# Editing a minibinder against a DUF4313 protein

The target was a DUF4313 domain-containing protein from Eubacteriales.

Target sequence: MNEKNNETRNERKTLPFSWEYGQEEITLKVSSYAYGNGLAILMYRQEEGELELFDDLTVNLPGGYGLEPQEAFISGDFTKDKLAFIEKNRLGNRLPGQARSGFATYTPVAFDLSRLAQYDREGVEEFCRQWGLDVPKEPEKDQGKLTGKKKRERER

Starting minibinder: MSIEDLSPEFREIIEKVRPDVEKAVEAGLSQEEIAFVIDQGFRQGISTVAKSGEEWVKLMQEYREFQQVVYIPLGFEEVLKILLQ

Predicted complex (target, then binder):
Amino acid sequence: MNEKNNETRNERKTLPFSWEYGQEEITLKVSSYAYGNGLAILMYRQEEGELELFDDLTVNLPGGYGLEPQEAFISGDFTKDKLAFIEKNRLGNRLPGQARSGFATYTPVAFDLSRLAQYDREGVEEFCRQWGLDVPKEPEKDQGKLTGKKKRERER
Amino acid sequence: MSIEDLSPEFREIIEKVRPDVEKAVEAGLSQEEIAFVIDQGFRQGISTVAKSGEEWVKLMQEYREFQQVVYIPLGFEEVLKILLQ
């Protein structure tokens, strides 16, 4: 299986992020904020064969805003580029309204957890368990050819 | 960690952040609100000081190191002491 198939078993897919200073190939990581357990999405880039944290996609605003678990505010730096990135890659949908904090306003997005799981399944699974949400199913492949339970074994 | 361990650029950013933090404290904002003012201040300061994408990444890494070495282990009050000196 390994030698013939260069599938995504090399961890996570990347996504192109265009910003003021150029373009980065981003690996997403899904987590939760310590305060409030809200959805946290981090952007990593590959440098010399290692992942390094590039930026936060989301931000944890002070106070309560009544967000659903899959909703989060987009960070204040490079917000236009980040919203375009979200839209282009179908990671979520911009919600109406804005939150004000200090001298800035922040845009809420309802993220698609199933879509995010395509880029960080482990992170999304943990987030869903923390919130008691149904874990998004892996995209179903044709399983009619495999015998018995082996097709359903972990790992593949 | 002492201020002497920070780069000159990072110390300049601290000086830019200080007035907003002072204002937030004087206004009686909550710890959570002041922490957010601090974070926004650093991100804005870094964007102002950086002259390239490389420099922006480097300063953000220094800010993250500051969070790991000072903010997380020593807590909010020690961060305030550092910023408001």

All structures and binding effects described here were computed, not measured.

1. The predicted consequence of E32D+S52R+R64E was much weaker binding, with no reliable placement on the target. In the starting binder, Glu32 on helix 2 had rested against target Tyr35 and Pro62, while loop residue Ser52 grazed target Tyr21. Arg64 on helix 3 had hydrogen-bonded to the backbone of target Leu53 and Phe54. Glutamate cannot donate such bonds, which was one possible cause. The starting design remained the incumbent, the best so far.

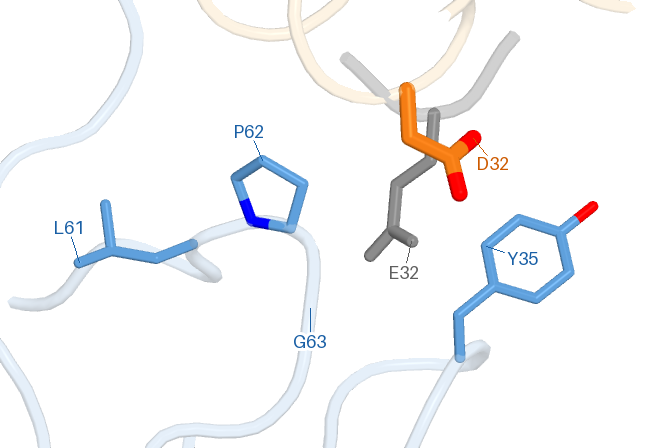
E32D beside target Tyr35, Pro62 and Gly63, with the old side chain in gray, the new one in orange and target residues in blue. In every panel, a dashed line is a polar contact in that particular model; the text follows the consensus of the predictions, so the two can differ.

2. Judged against the incumbent, the W56Q+V57E+R64D variant's predicted hold was far looser, and its pose was uncertain. On binder helix 3, Trp56 had nestled among target Trp19, Phe54, Asp55 and Phe78, with Val57 against target Arg45 and Phe54. Polar replacements probably suited this largely aromatic patch poorly, although Arg64 was lost at the same time.

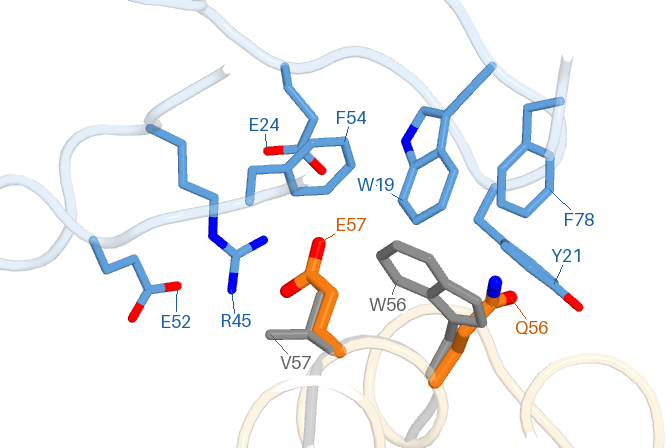
W56Q+V57E laid onto the earlier design's pose, near target Trp19, Arg45, Phe54 and Phe78.

3. When F36N+Q40L+V57W+R64V was applied, predicted binding fell steeply and no dependable complex emerged. On binder helix 2, Phe36 had covered target Val59, Leu61, Pro62, Ser101 and Tyr106, and Gln40 had hydrogen-bonded to that tyrosine. Asparagine lacks the ring's broad nonpolar face, and leucine's side chain cannot hydrogen-bond, but the two helix 3 edits could also have contributed.

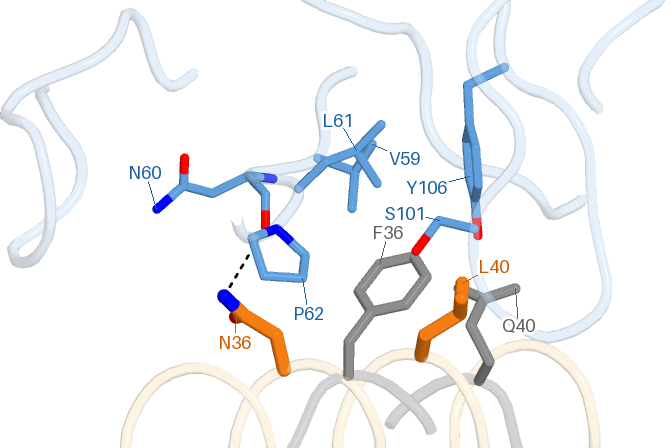
F36N+Q40L with target Val59, Leu61, Pro62 and Tyr106.

4. With E32S+E33L+R43K+R64D in place, the binder was expected to bind far worse, and it could not be positioned with confidence. Its Glu32 and Glu33 had both leaned on target Pro62, while Arg43 on helix 2 formed salt bridges with target Asp55 and Asp56. Lysine kept that positive charge, but R64D put an acid near the same acidic stretch, a possible source of repulsion.

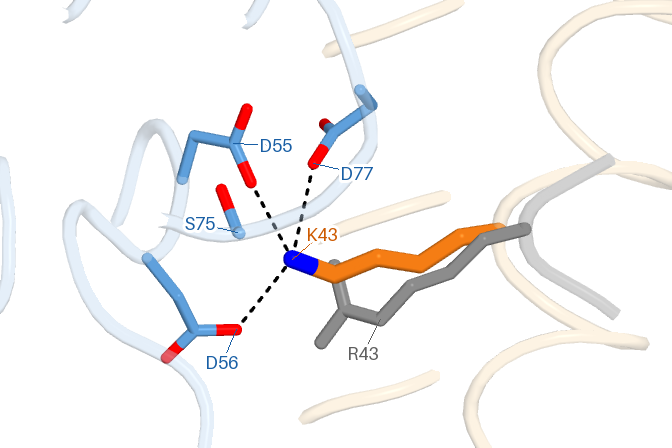
R43K among target Asp55, Asp56, Ser75 and Asp77.

5. In silico, the E32D variant's affinity was on par with the incumbent's, and the edit was not kept. The shorter aspartate only brushed target Tyr35 and Pro62 and gave up a hydrogen bond to the backbone of target Gly63. Those contacts apparently mattered little, which pointed to S52R, R64E or the combination as the trouble in the first variant.

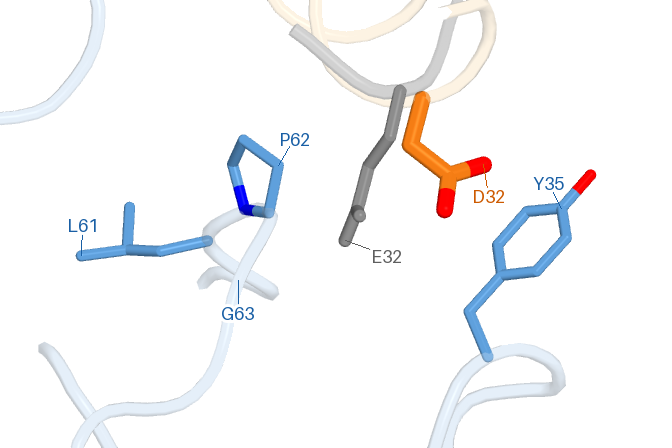
E32D next to target Tyr35, Leu61, Pro62 and Gly63.

6. The consequence of E32Q+F36G+R64S+P73K was weaker predicted binding, in a shifted pose. Binder Gln32 found a hydrogen bond to target Tyr65, and the backbone of Gly36 found one to target Tyr106. These seemingly could not repay the loss of the Phe36 ring and of Arg64's hydrogen bonds. Binder Arg43 also ended up near the like charge of target Lys82, while position 73 on helix 3 made no lasting contact either way.

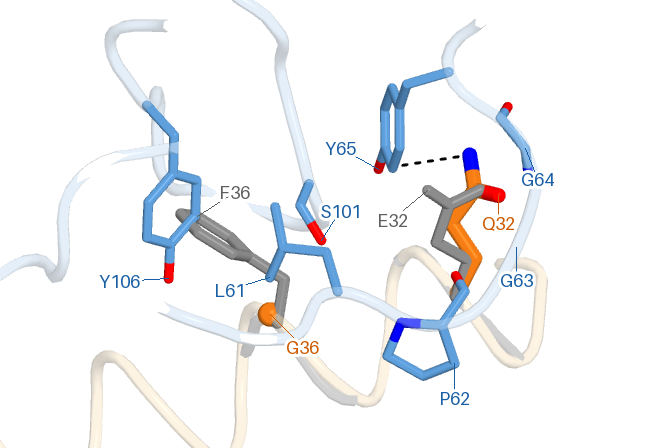
E32Q+F36G near target Pro62, Tyr65 and Tyr106, with the old binder laid onto the new pose.

7. Compared with the incumbent, E32A+G53R+W56K had a far looser modelled grip and no trustworthy pose. Binder Gly53 on helix 3 had sat just within reach of target Trp19 and Tyr21, where arginine may have been too bulky. Lysine at binder position 56 also offered a charge to aromatic neighbours that had previously met a ring.

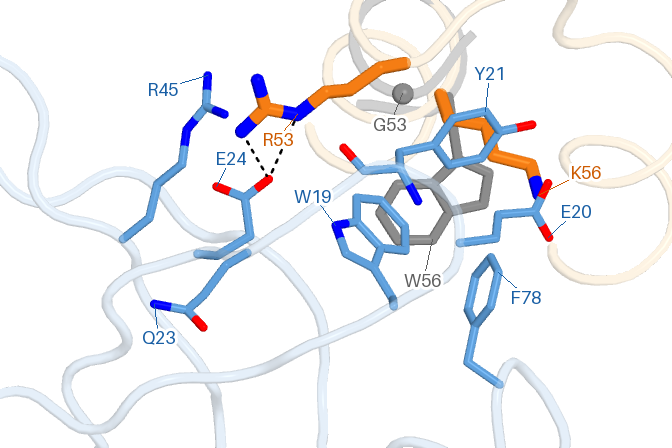
G53R+W56K with target Trp19, Tyr21 and Phe78.

8. When W56F was applied, predicted binding went up, and this variant became the incumbent. Phenylalanine kept the same target partners as tryptophan: Trp19, Phe54, Asp55 and Phe78. Elsewhere, Lys23 and Ala24 on binder helix 1 settled against target Phe103, and binder Gln44 gained a hydrogen bond to the backbone of target Gly76. The smaller ring may have let the whole binder seat better while preserving the aromatic packing.

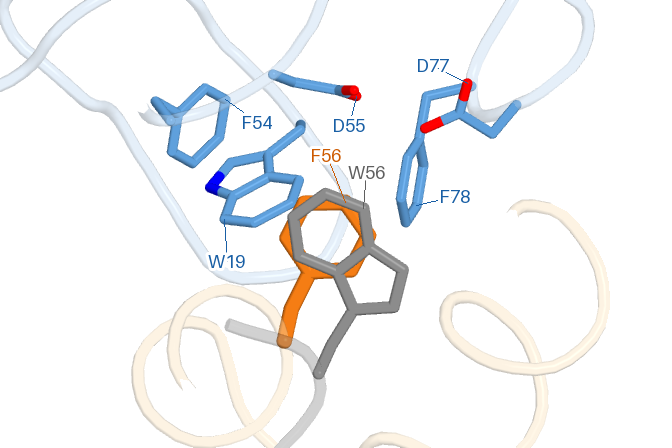
W56F among target Trp19, Phe54, Asp55 and Phe78.

9. With E33I+F36S+S52F+E54F in place, the binder was predicted to bind much worse. Its Ser36 hydrogen-bonded to target Ser101 but lost the ring's broad packing, a likely cost. The added hydrophobic side chains found little to cover: Ile33 skimmed target Pro62 and Gly102, Phe52 hardly reached target Tyr21, and the binder's Phe54 had no stable partner.

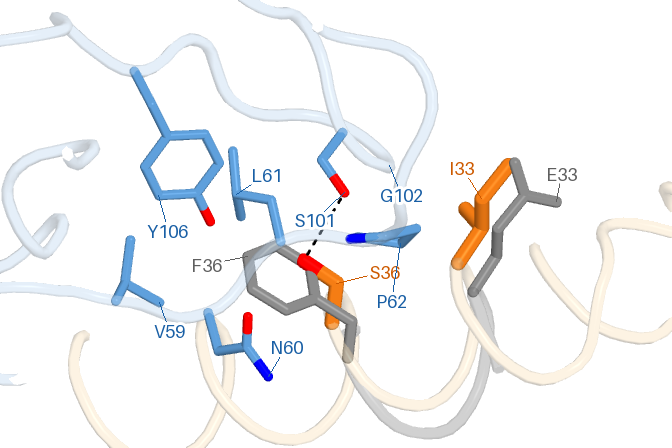
E33I+F36S beside target Pro62, Ser101, Gly102 and Tyr106.

10. The computed affinity of S52A+V57F+M60E declined sharply relative to the incumbent, leaving the pose unresolved. Binder Val57 had fitted against target Arg45, Glu52 and Phe54, where phenylalanine may have been too large. Met60 on binder helix 3 had lightly touched target Phe54 and Asp55, so glutamate there risked pairing one acid with another.

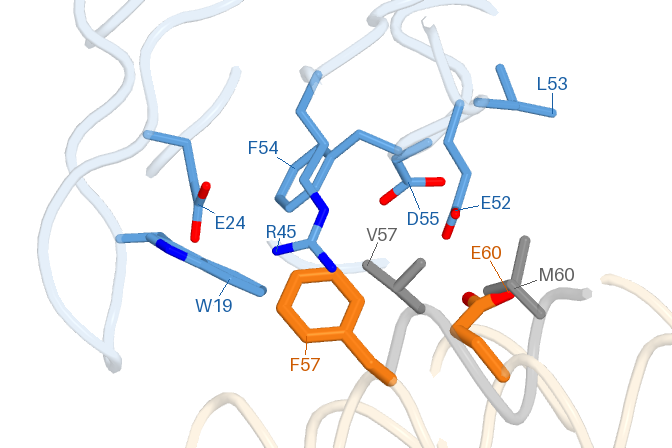
V57F+M60E near target Arg45, Glu52, Phe54 and Asp55.

11. The predicted consequence of A27E+R43H+S47E was stronger binding, and all three edits were carried forward. Binder His43 replaced arginine's salt bridge to target Asp56 with a hydrogen bond and lay against target Asp77. Further along helix 2, Ser47 had simply touched target Phe78, whereas Glu47 packed against both Asp77 and Phe78 and hydrogen-bonded to the latter's backbone. Position 27 on binder helix 1 stayed out of steady contact, so a closer fit to this target loop seemed the likelier explanation.

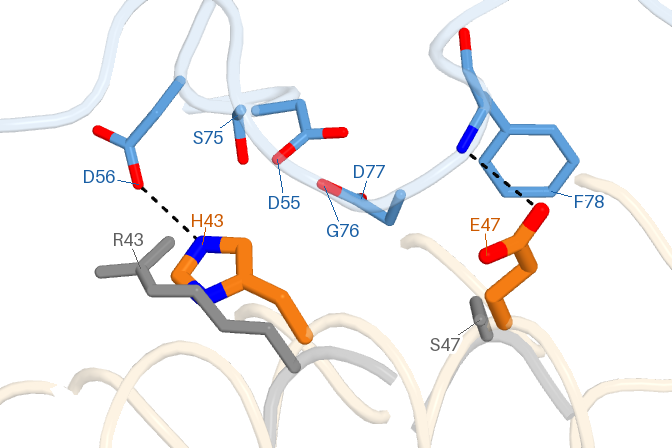
R43H+S47E with target Asp56, Asp77 and Phe78.

12. Judged against the new incumbent, the M60V variant's predicted hold was neither firmer nor looser, so it was set aside. Methionine's glancing contacts with target Phe54 and Asp55 gave way to valine packing against target Leu53. The two nonpolar side chains were chemically compatible, but the exchange brought no clear gain.

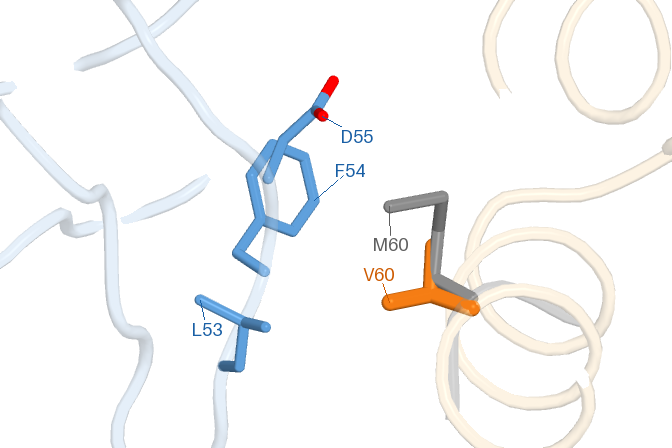
M60V alongside target Leu53, Phe54 and Asp55.

13. When F36A+V37F+Q40L+E54S was applied, modelled binding went down. Binder Ala36 retained only faint contact with target Asn60 and Pro62, and Phe37 met target Ser101 and Gly102 where valine had met Phe103. Leu40 still touched target Tyr106 but lost glutamine's hydrogen bond to the Gly76 backbone, while Ser54 gave up a salt bridge to target Arg45. A ring added next door apparently could not make up for these combined losses.

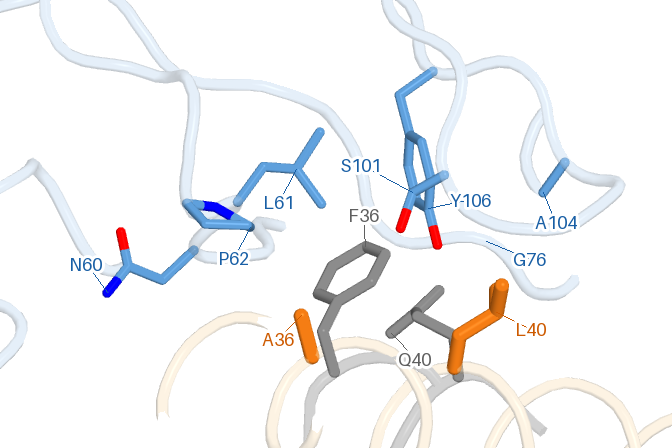
F36A+Q40L near target Asn60, Pro62, Gly76 and Tyr106.

14. With A24P+V37A+Q40R+R64E in place, expected binding was far worse, and the pose moved. Binder residues 20, 23, 24 and 37 all lost touch with target Phe103, perhaps because proline disturbed helix 1 and alanine was too short. Binder Arg40 hydrogen-bonded to target Ser101 instead of Gly76. Glu64 still lay against target Leu53, so the contacts did not reveal what reversing that charge contributed.

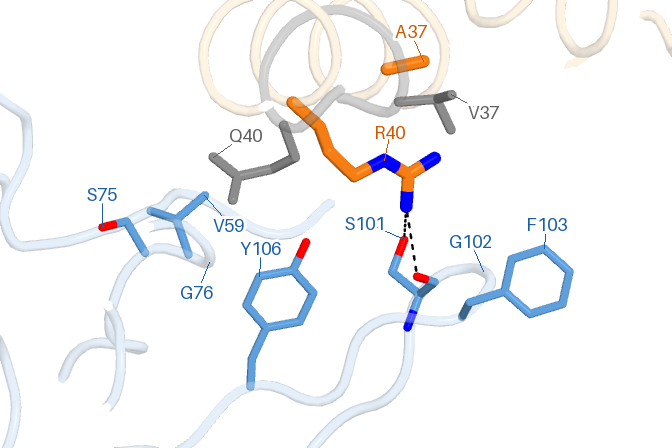
V37A+Q40R with target Gly76, Ser101, Phe103 and Tyr106.

15. In silico, the E47V+S52D+V57D variant's affinity dropped far below the incumbent's, with no convincing bound arrangement. Valine could not reproduce the hydrogen bond from binder Glu47's side chain to the backbone of target Phe78. Aspartate at binder position 57 also replaced a nonpolar contact with target Phe54, and either change could have hurt.

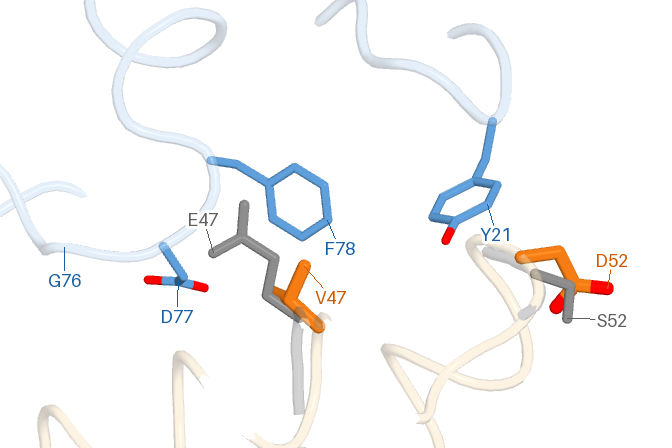
E47V+S52D laid onto the earlier design's pose, beside target Tyr21, Asp77 and Phe78.

16. The consequence of E47S was weakened binding in the prediction. Restoring the original serine kept contact with target Phe78 but lost the backbone hydrogen bond and the packing against Asp77. Binder Lys23 also left target Phe103, and a new salt bridge from binder Arg64 to target Asp56 did not compensate. This reversal isolated a contribution from Glu47, probably owed to its longer reach.

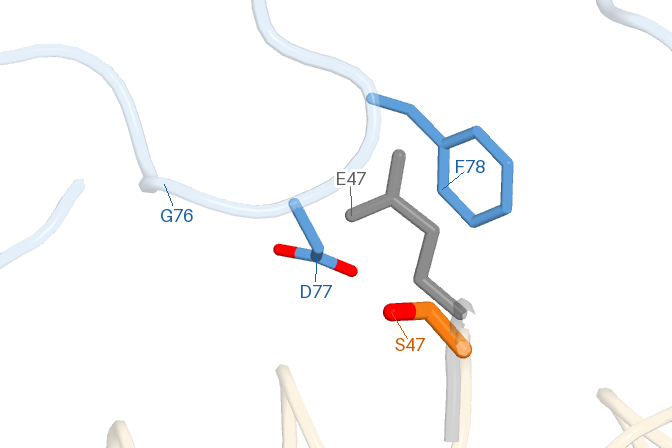
E47S next to target Gly76, Asp77 and Phe78.

17. Set against the incumbent, K16L+A50V+M60V+I72Y had a firmer predicted hold, and all four edits were kept. In the binder's loop, Val50 preserved alanine's backbone hydrogen bond to target Tyr21 and added packing against that residue. Tyr72 on helix 3 reached target Arg156, where isoleucine had found no steady partner. Val60 again met target Leu53, and position 16 on helix 1 remained outside the interface. Since M60V alone had been neutral, Val50 and Tyr72 were plausible contributors, though neither was tested separately.

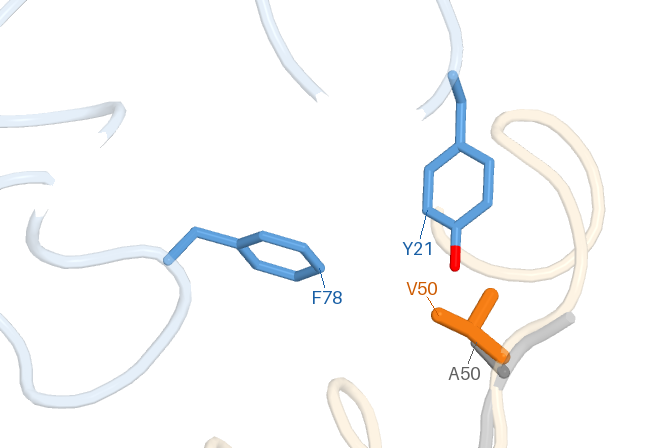
A50V with target Tyr21 and Phe78.

The best design was variant 17, which carried K16L+A27E+R43H+S47E+A50V+W56F+M60V+I72Y and was predicted to bind far better than the start, with a confidently modelled interface.

Final minibinder: MSIEDLSPEFREIIELVRPDVEKAVEEGLSQEEIAFVIDQGFHQGIETVVKSGEEFVKLVQEYREFQQVVYYPLGFEEVLKILLQ

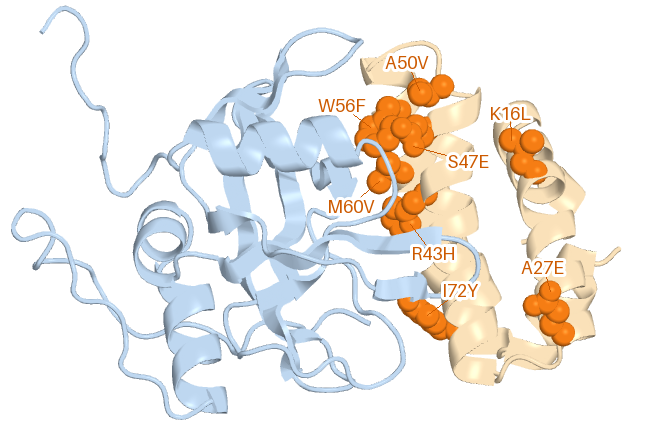
The whole final complex, with the target in pale blue, the binder in pale orange and side chains that differ from the start as orange spheres.

Taken together, the predictions favored a binder with two aromatic anchors. Phe36 covered the target surface around Val59, Pro62 and Tyr106, while position 56 met target Trp19, Phe54 and Phe78, where phenylalanine did better than tryptophan. Between these anchors, the favored design used polar side chains: Gln40 bonded to the backbone of target Gly76, His43 to target Asp56, and Glu47 to the backbone of target Phe78. Only Phe56 and Glu47 had their benefits isolated by single edits.

Around that core, the best model placed compact valines at binder positions 37, 50 and 57, facing target Phe103, Tyr21 and Arg45 respectively. Helix 1 also covered target Phe103, binder Arg64 engaged target Leu53 and Asp56, and binder Tyr72 met target Arg156. Binder positions 32 and 60 tolerated conservative changes.

The predictions argued against shrinking binder Phe36, putting polar or charged residues at 56, placing acids or large rings at 57, introducing proline at 24, and replacing Gln40 or Arg64. Every variant that altered binder Ser52 also fared poorly, despite its slight contact. These warnings all came from combined edits, so they marked likely risks without fixing the cost of any one residue.